# Notebook: a two-helix minibinder against the addiction module antidote protein

Target, addiction module antidote protein: MKEEPSKPPRDRSHDEAMAELYRDDPALALELINNILVDGDHGELLAVLRQLTRAFGGVPAVAQAAKLNPTQLYRTLSPEGNPSLSTLTAILDAMGLRLAVEPRQPERPFPAPAA
Starting minibinder, 64 residues: DEEEARSERIRKIIIALIIIYIYYQRAKANADDDDDDGDDDDDELYYLRMLFRRFAKIFERIIQ

This is the structural model for those sequences.
């Protein structure tokens, strides 16, 4: 008789604790993502997005809000994922966030636009 | 009210750092005592170190 060979994944440790903080103060998620986007790599962003997805209802809830297939969302956030700009924007929008562009700082900012 | 919001924000970042530190120490203790492959433990340690560093940078920015 074969038993279930794999144990269910139970990564509830720090993810669950952090999820409570993100839900209490979504600005933490905003600051975290922005900090990573400054000088982080692709993998850091995906790993944080996976944690945030758990905080905001998991893959089913975030996929529904982003209008993505749940299997697609899961693959997109995997370590090998490479979300398109439109997919990333949809995921962030599902979390109440939007992308904005700022000048690179600060000794050589963009010249101010002329009127 | 802005000072209260800023103080609350600082407090939540400190709580995040404490949570991450506690889970980092637990994950490190598991990696030291386990004789399994430990690949998942290495990934968790890396993630927790990265997350701690990110919140520390945010903390420094807020307190100037």
């Amino acid at each position: 008789m074969k038993e279930e060979p794999s144990k269910p994944p139970r990564d509830r440790s720090h993810d669950e604790a952090m999820a409570e903080l993100y839900r209490d103060d979504p600005a933490l998620a905003l600051e975290l993502i922005n900090n990573i986007l400054v000088d982080g790599d692709h993998g850091e962003l995906l790993a944080v997005l996976r944690q945030l997805t758990r905080a905001f209802g998991g893959v089913p809830a975030v996929a529904q809000a982003a209008k993505l297939n749940p299997t697609q969302l899961y693959r997109t956030l995997s370590p090998e994922g490479n979300p398109s700009l439109s997919t990333l924007t949809a995921i962030l929008d599902a979390m109440g966030l939007r992308l904005a562009v700022e000048p690179r700082q600060p000794e050589r900012p963009f010249p101010a636009p002329a009127a | 009210d802005e000072e209260e919001a800023r103080s609350e924000r600082i407090r939540k970042i400190i709580i995040a750092l404490i949570i991450i530190y506690i889970y980092y120490q637990r994950a490190k203790a598991n990696a030291d005592d386990d004789d399994d492959d430990g690949d998942d433990d290495d990934d968790e340690l890396y993630y927790l170190r990265m997350l701690f560093r990110r919140f520390a940078k945010i903390f420094e920015r807020i307190i100037q």

Every structure here, and every effect on binding, was computed by a structure prediction model; nothing was measured.

## Trial 1: Met50Arg

Met50 sat on the binder's second helix, where its flexible, nonpolar side chain packed against target Glu44. The substitution put a long, positively charged side chain there. For binding to the target, Met50Arg was predicted to be strongly detrimental, and the parent stayed as it was. Arg50 still packed on target Glu44 and added a salt bridge to it. Elsewhere, however, binder Tyr47 lost its packing on target His14, and Ile15 and Tyr23 each lost a contact. The new charge pairing probably did not repay that lost packing.

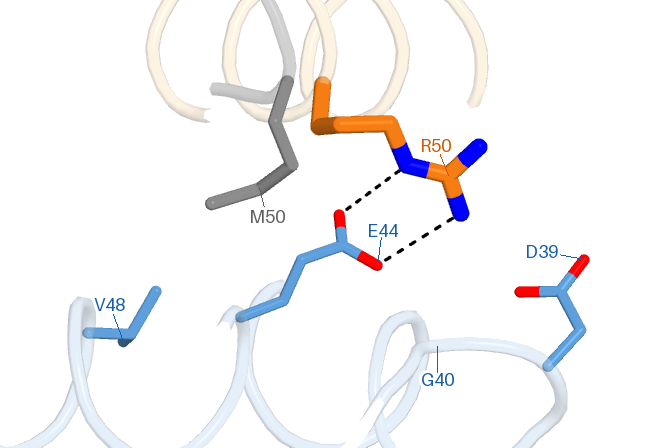
Close-up of Met50Arg with target residues Asp39, Gly40, Glu44 and Val48; the old side chain is gray, the new one orange and the target's residues blue. These views use one predicted model apiece and draw its polar contacts as dashes; the description keeps to bonds found in a majority of the models.

## Trial 2: Arg54Pro/Ile58Val

Both residues lay on the second helix. Arg54 packed on target Leu32, Asn35 and Ile36, hydrogen-bonded to Asn35, and formed salt bridges with target Asp39 and Glu44. Ile58 packed on target Glu31 and Asn35. Predicted affinity for the target after Arg54Pro/Ile58Val was essentially unchanged, and the parent was kept. The binder shifted in its modelled pose. Pro54 packed on target Ile36, Glu44 and Val48, while Val58 reached target Leu28 and Leu32. These nonpolar contacts may have offset the lost polar ones, though the pair cannot show what each substitution did.

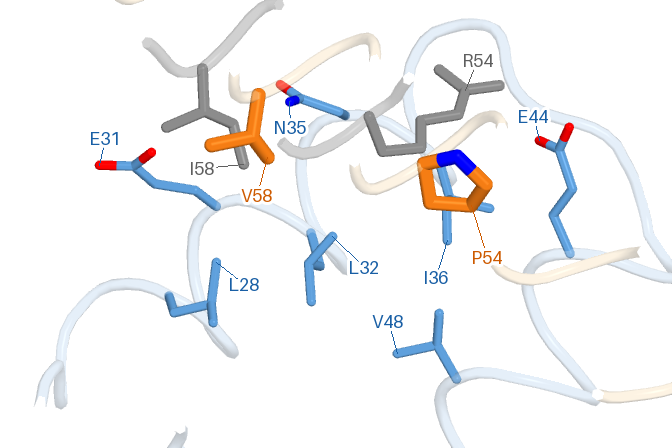
Close-up of Arg54Pro/Ile58Val with target residues Leu28, Glu31, Leu32, Asn35, Ile36, Glu44 and Val48.

## Trial 3: Arg54Ala

This trial returned to Arg54, with the same packing, hydrogen bonds and salt bridges as before, and cut the side chain back to a single methyl group. Predicted affinity after Arg54Ala stood far below that of the parent, which was retained. The model did not settle on a reliable bound arrangement, so no new contacts can be described. Alanine is too small and nonpolar to replace arginine's contacts, which is a likely reason. Trial 2 suggests that losing them can be tolerated when the pose shifts and other packing forms.

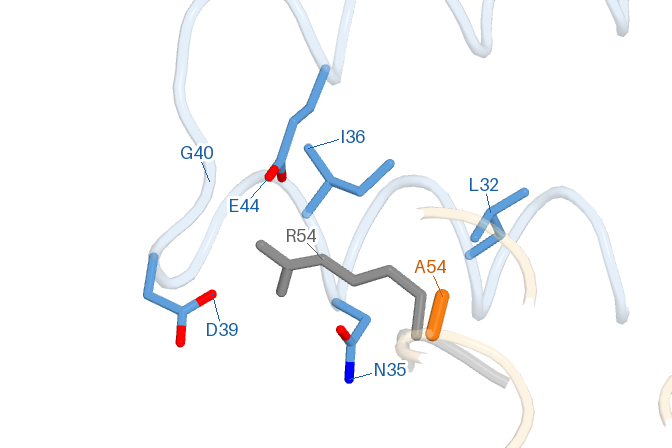
Close-up of Arg54Ala, laid onto the earlier design's pose, with target residues Leu32, Asn35, Ile36, Asp39, Gly40 and Glu44.

## Trial 4: Ile20Tyr

Ile20, on the first helix, packed on target Met18. Tyrosine is larger and carries a polar hydroxyl. For binding to the target, Ile20Tyr was predicted to be strongly detrimental, and the parent stood. Again the predicted placement was too uncertain to read contacts from. The extra bulk may not have fitted beside target Met18, but without a dependable pose that remains a guess.

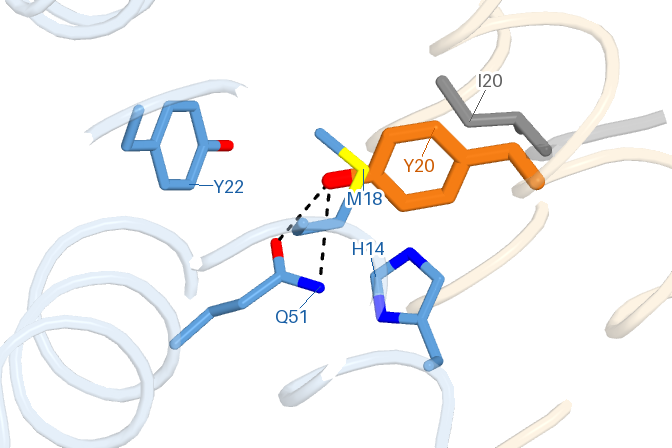
Close-up of Ile20Tyr with target residues His14, Met18, Tyr22 and Gln51.

## Trial 5: Arg9Val/Leu48Ser

Arg9, near the start of the first helix, formed a salt bridge with target Glu31. Leu48, on the second helix, packed on target His14. Predicted affinity for the target after Arg9Val/Leu48Ser was reduced, and the parent was kept. Val9 made no lasting contact with the target, and Ser48 only grazed target His14. Valine cannot pair with an acid, and serine offers less nonpolar surface than leucine, so both changes may have contributed. Their shares cannot be separated.

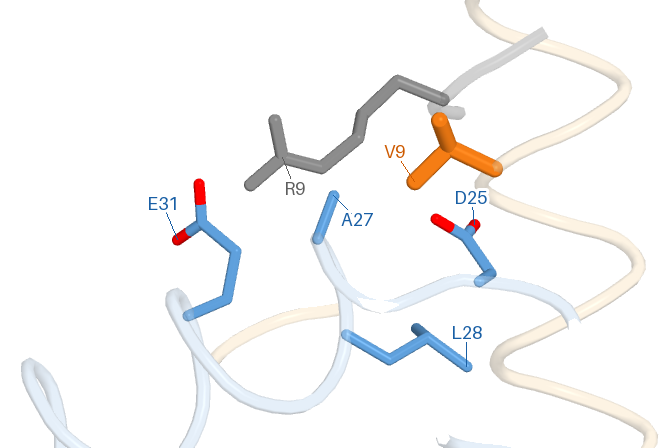
Close-up of Arg9Val with target residues Asp25, Ala27, Leu28 and Glu31.

## Trial 6: Tyr47Gly/Leu48Asn

Tyr47, on the second helix, packed on target His14, Ala47 and Gln51 and hydrogen-bonded to Gln51. Its neighbor Leu48 packed on target His14. Predicted affinity after Tyr47Gly/Leu48Asn stood far below that of the parent, which remained in place. Gly47 had no steady contact with the target, and Asn48 made only marginal contact with His14. Glycine has no side chain to fill tyrosine's place, a probable part of the loss, although the polar change at 48 came with it.

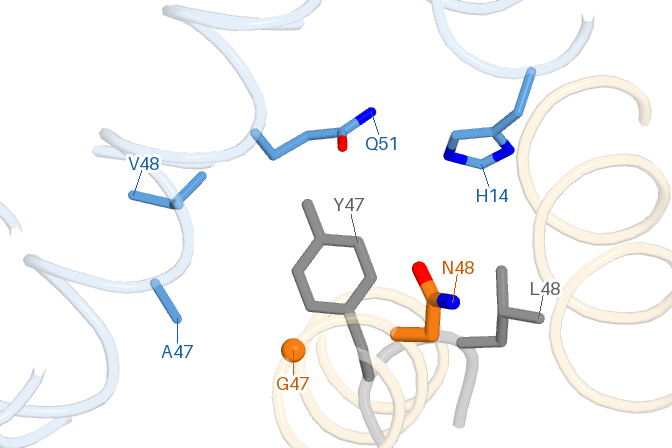
Close-up of Tyr47Gly/Leu48Asn with target residues His14, Ala47, Val48 and Gln51.

## Trial 7: Ile19Val

Ile19, on the first helix, packed on target Ala17, Met18 and Leu21. Valine is also nonpolar but one carbon shorter. For binding to the target, Ile19Val was predicted to be beneficial, and it was carried forward as the new parent. Val19 kept only the packing on target Leu21, while binder Tyr47 gained contact with target Val48. The contacts do not clearly explain the gain; the smaller side chain may simply have fitted better.

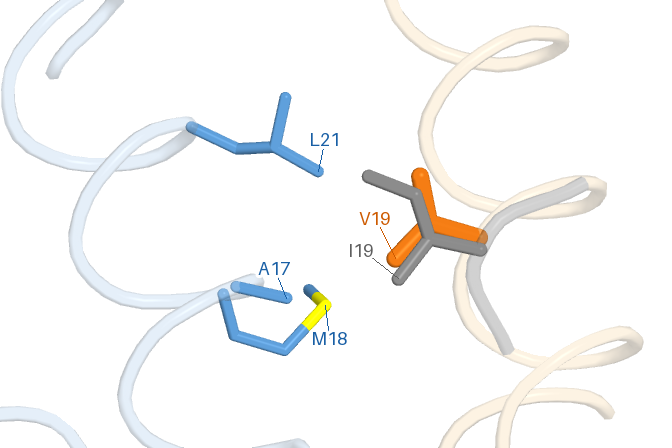
Close-up of Ile19Val with target residues Ala17, Met18 and Leu21.

## Trial 8: Glu44Pro/Arg61Tyr

With Val19 now in the parent, binder Glu44, early in the second helix, packed on and hydrogen-bonded to target His14. Arg61, near the far end of that helix, had no steady contact with the target. Predicted affinity for the target after Glu44Pro/Arg61Tyr was reduced, and the parent was kept. Pro44 barely reached target His14, and Tyr61 found no stable partner. Losing the polar contact with His14 is a plausible cause, but the pairing leaves this unproven.

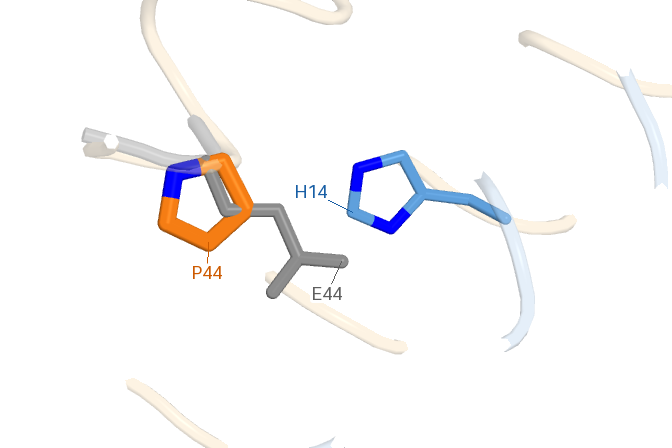
Close-up of Glu44Pro with target residue His14.

## Trial 9: Leu48Ala/Phe55Met

Leu48 packed on target His14. Phe55, farther along the second helix, packed on target Met18, Leu28 and Leu32. Predicted affinity after Leu48Ala/Phe55Met stood far below that of the parent, which was retained. Ala48 lost steady contact, and Met55 kept only target Leu28. Binder Ile58 picked up target Leu28 and Leu32, evidently without making up the difference. Loss of the broad aromatic ring at 55 may have mattered, but the shortened residue 48 is also a candidate.

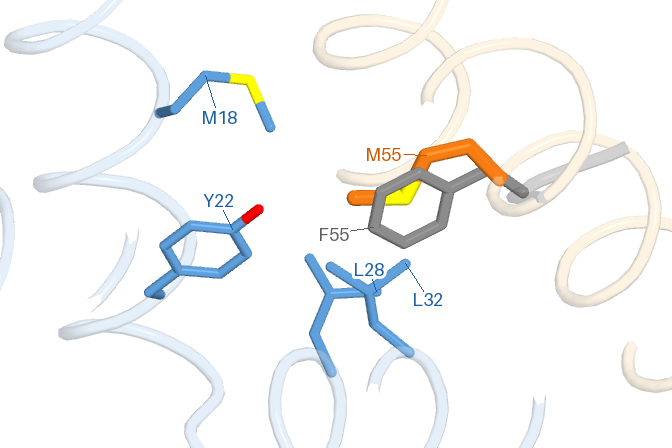
Close-up of Phe55Met with target residues Met18, Tyr22, Leu28 and Leu32.

## Trial 10: Tyr23Glu

Tyr23, on the first helix, packed on target Ser13, His14 and Ala17. Glutamate replaced its aromatic ring with a smaller, negatively charged group. For binding to the target, Tyr23Glu was predicted to be detrimental, and the parent stayed. The Glu23 side chain hydrogen-bonded to the backbone of target His14 and still packed on His14 and Ala17, but the contact with Ser13 was gone. The new hydrogen bond probably did not compensate for the lost aromatic surface.

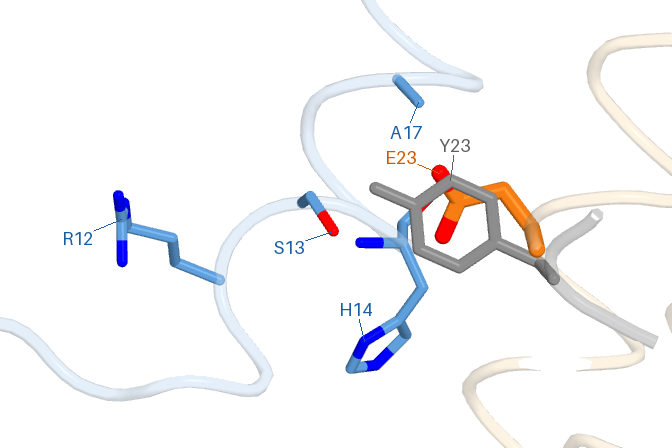
Close-up of Tyr23Glu with target residues Arg12, Ser13, His14 and Ala17.

## Trial 11: Lys12Tyr

Lys12, on the first helix, formed a salt bridge with target Asp24 and packed on Asp25. Predicted affinity for the target after Lys12Tyr was essentially unchanged, and the parent was kept. Tyr12 packed on target Leu21, Asp24, Asp25 and Leu28. Wider packing from the ring probably balanced the loss of the charge pairing.

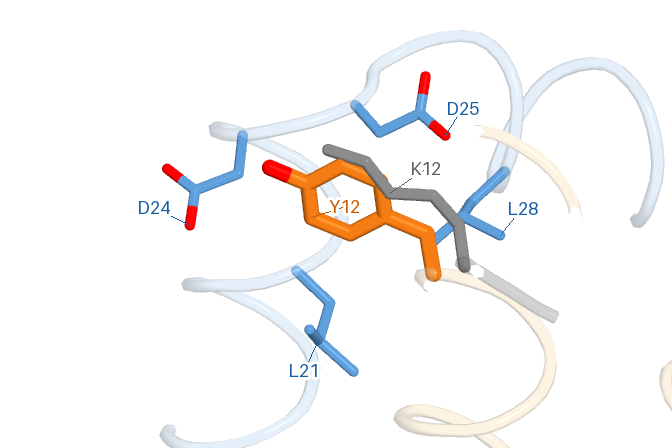
Close-up of Lys12Tyr with target residues Leu21, Asp24, Asp25 and Leu28.

## Trial 12: Ile58Phe

Ile58 packed on target Glu31 and Asn35 from the second helix. Phenylalanine brought a larger, flat ring. Predicted affinity after Ile58Phe stood far below that of the parent, which did not change. Phe58 kept both contacts and added target Leu32, while binder Tyr47 lost target Val48. These contacts do not explain so large a drop; poor accommodation of the bulkier ring is one possibility.

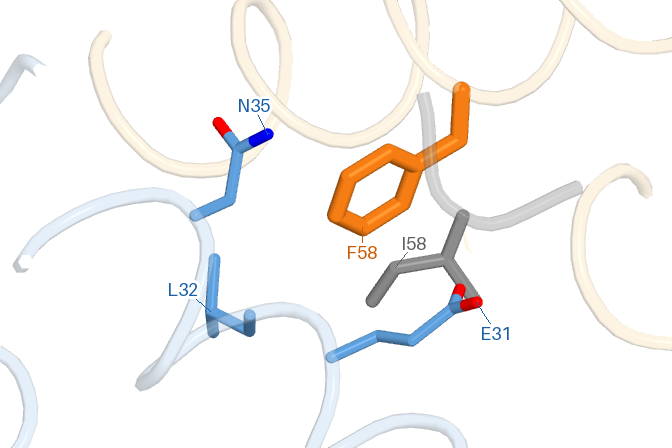
Close-up of Ile58Phe with target residues Glu31, Leu32 and Asn35.

## Trial 13: Ile15Val/Phe55Leu

Ile15, on the first helix, only brushed target Leu21, whereas Phe55 packed on target Met18, Leu28 and Leu32. For binding to the target, Ile15Val/Phe55Leu was predicted to be strongly detrimental, and the parent was retained. Val15 touched Leu21 as lightly as before, but Leu55 kept only target Leu28. The smaller, nonaromatic side chain at 55 is the likelier source of the loss, though the two substitutions were not tested apart.

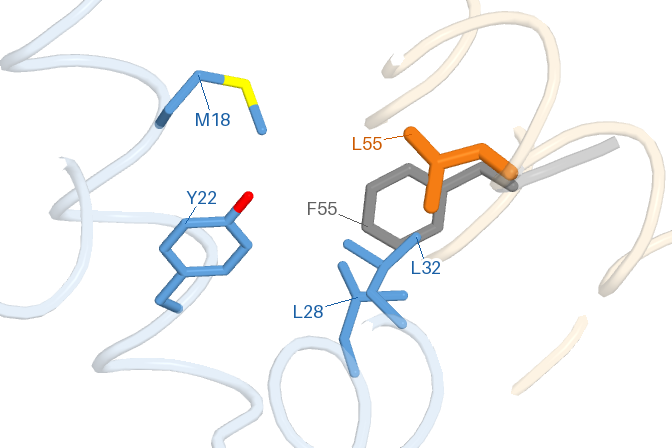
Close-up of Phe55Leu with target residues Met18, Tyr22, Leu28 and Leu32.

## Trial 14: Arg9Phe/Arg54His

Arg9 held its salt bridge with target Glu31. Arg54 packed on target Leu32, Asn35 and Ile36, hydrogen-bonded to Asn35, and paired with Asp39 and Glu44. Predicted affinity for the target after Arg9Phe/Arg54His was improved, and both substitutions passed into the new parent. Phe9 packed on target Ala27, Leu28 and Glu31. His54 kept target Leu32 and Ile36 and hydrogen-bonded to Asn35 and Glu44. Added nonpolar packing at 9 may have helped, with 54 remaining partly polar, but the gain belongs to the pair.

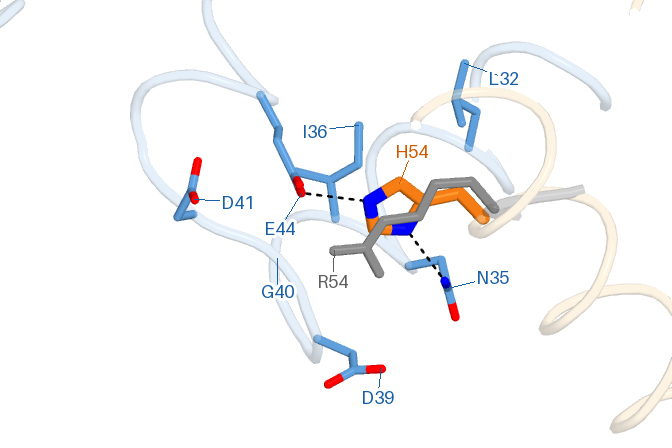
Close-up of Arg54His with target residues Leu32, Asn35, Ile36, Asp39, Gly40, Asp41 and Glu44.

## Trial 15: Tyr23Phe/Leu51Gln

Tyr23 packed on target Ser13, His14 and Ala17; Leu51, on the second helix, packed on target Met18 and Leu32. The first substitution removed a hydroxyl, and the second put a polar amide among nonpolar neighbors. Predicted affinity after Tyr23Phe/Leu51Gln stood far below that of the parent, which was kept. No trustworthy bound pose emerged. The polar group at 51 is a reasonable suspect, but nothing here isolates it.

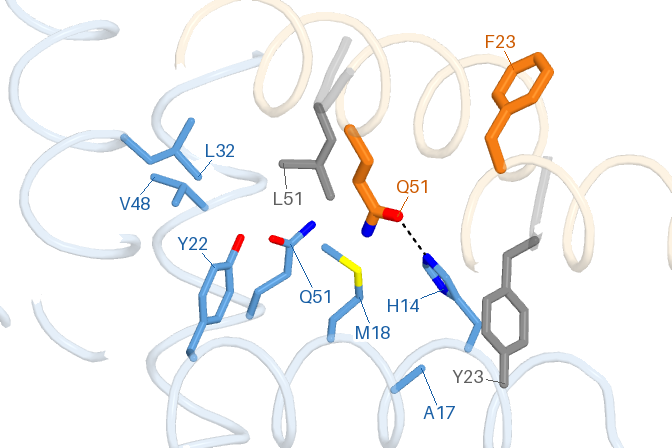
Close-up of Tyr23Phe/Leu51Gln with target residues His14, Ala17, Met18, Tyr22, Leu32, Val48 and Gln51.

## Trial 16: Met50Arg/Phe55Leu

In this parent, Met50 packed on target Glu44 and Val48, and Phe55 on target Met18, Leu28 and Leu32. For binding to the target, Met50Arg/Phe55Leu was predicted to be strongly detrimental, and the parent held. Arg50 formed a salt bridge with target Glu44, and its side chain hydrogen-bonded to the backbone of Asp39. Leu55 kept only target Leu32, and binder Tyr47 lost His14 and its hydrogen bond to Gln51. As in Trial 1, added polar contacts probably failed to repay lost packing.

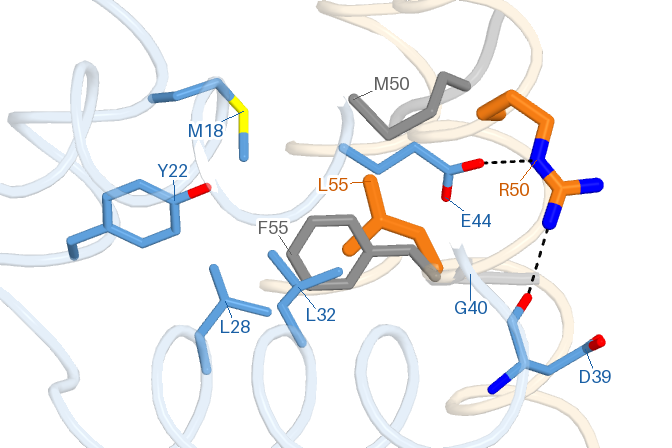
Close-up of Met50Arg/Phe55Leu with target residues Met18, Tyr22, Leu28, Leu32, Asp39, Gly40 and Glu44.

## Trial 17: Ile15Met

Ile15 packed on target Leu21. Methionine is longer and more flexible, but likewise nonpolar. Predicted affinity for the target after Ile15Met was essentially unchanged, and the parent was kept. Met15 preserved the contact with Leu21, consistent with one nonpolar side chain standing in for another.

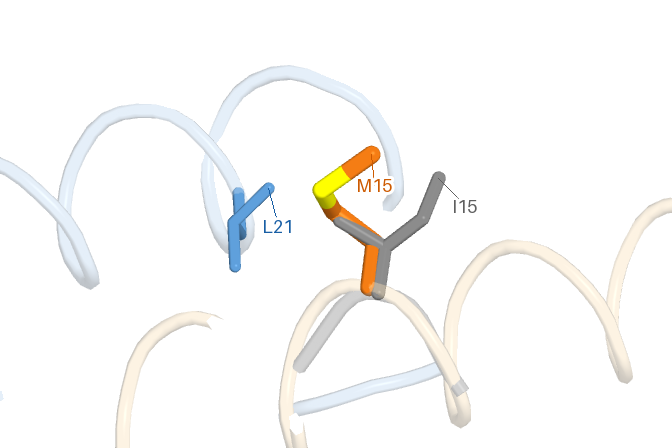
Close-up of Ile15Met with target residue Leu21.

## Trial 18: Lys12Ile/Ile20Thr

Lys12 formed salt bridges with target Asp24 and Asp25 and packed on Asp25 and Leu28. Ile20 packed on target Met18. Predicted affinity after Lys12Ile/Ile20Thr stood far below that of the parent, which was left unchanged. The bound pose was unreliable, so contacts offer no explanation. Isoleucine gave up the charge at 12, and threonine gave up nonpolar surface at 20; either could have contributed.

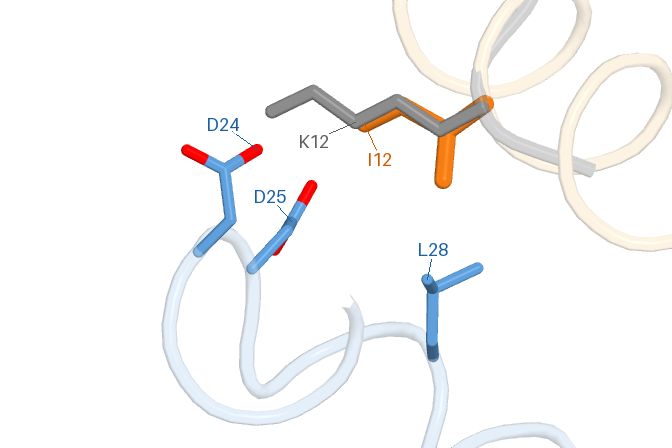
Close-up of Lys12Ile, laid onto the earlier design's pose, with target residues Asp24, Asp25 and Leu28.

## The best design

The best design was the parent set in Trial 14, carrying Ile19Val, Arg9Phe and Arg54His. Its predicted improvement over the start was large.

Final minibinder: DEEEARSEFIRKIIIALIVIYIYYQRAKANADDDDDDGDDDDDELYYLRMLFRHFAKIFERIIQ

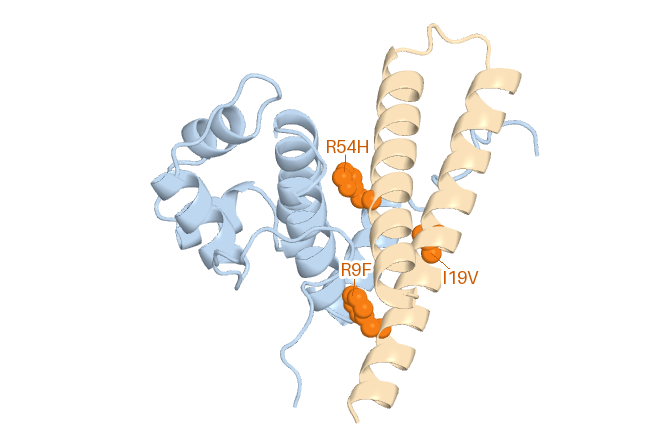
The whole final complex, with the target pale blue, the binder pale orange and the side chains that differ from the start shown as orange spheres.

## What this target wants from a binder

The predictions favor a nonpolar core facing target Met18, Leu21, Leu28 and Leu32. Phe55 looks central: methionine and leucine there always accompanied large losses, though never as lone substitutions. Leu51 belongs to the same core, and its only replacement, glutamine, was tried alongside another change. At 20, isoleucine is favored over tyrosine; threonine is doubtful. Valine suits 19, and 15 accepts isoleucine or methionine.

Around target His14, the predictions favor aromatic Tyr23 and Tyr47, nonpolar Leu48 and acidic Glu44. Glutamate at 23 was worse on its own; the evidence at 44, 47 and 48 comes from paired substitutions.

Near target Asp24 and Asp25, position 12 can use lysine's charge or tyrosine's packing. Phenylalanine at 9 and histidine at 54 are favored as a pair. Alanine at 54 is best avoided, while proline was tolerated only together with Ile58Val and a shifted pose. At 58, isoleucine is safer than phenylalanine.

Finally, an added salt bridge is not enough by itself. Arginine at 50 gained one with target Glu44 in both trials, yet the predictions favored methionine.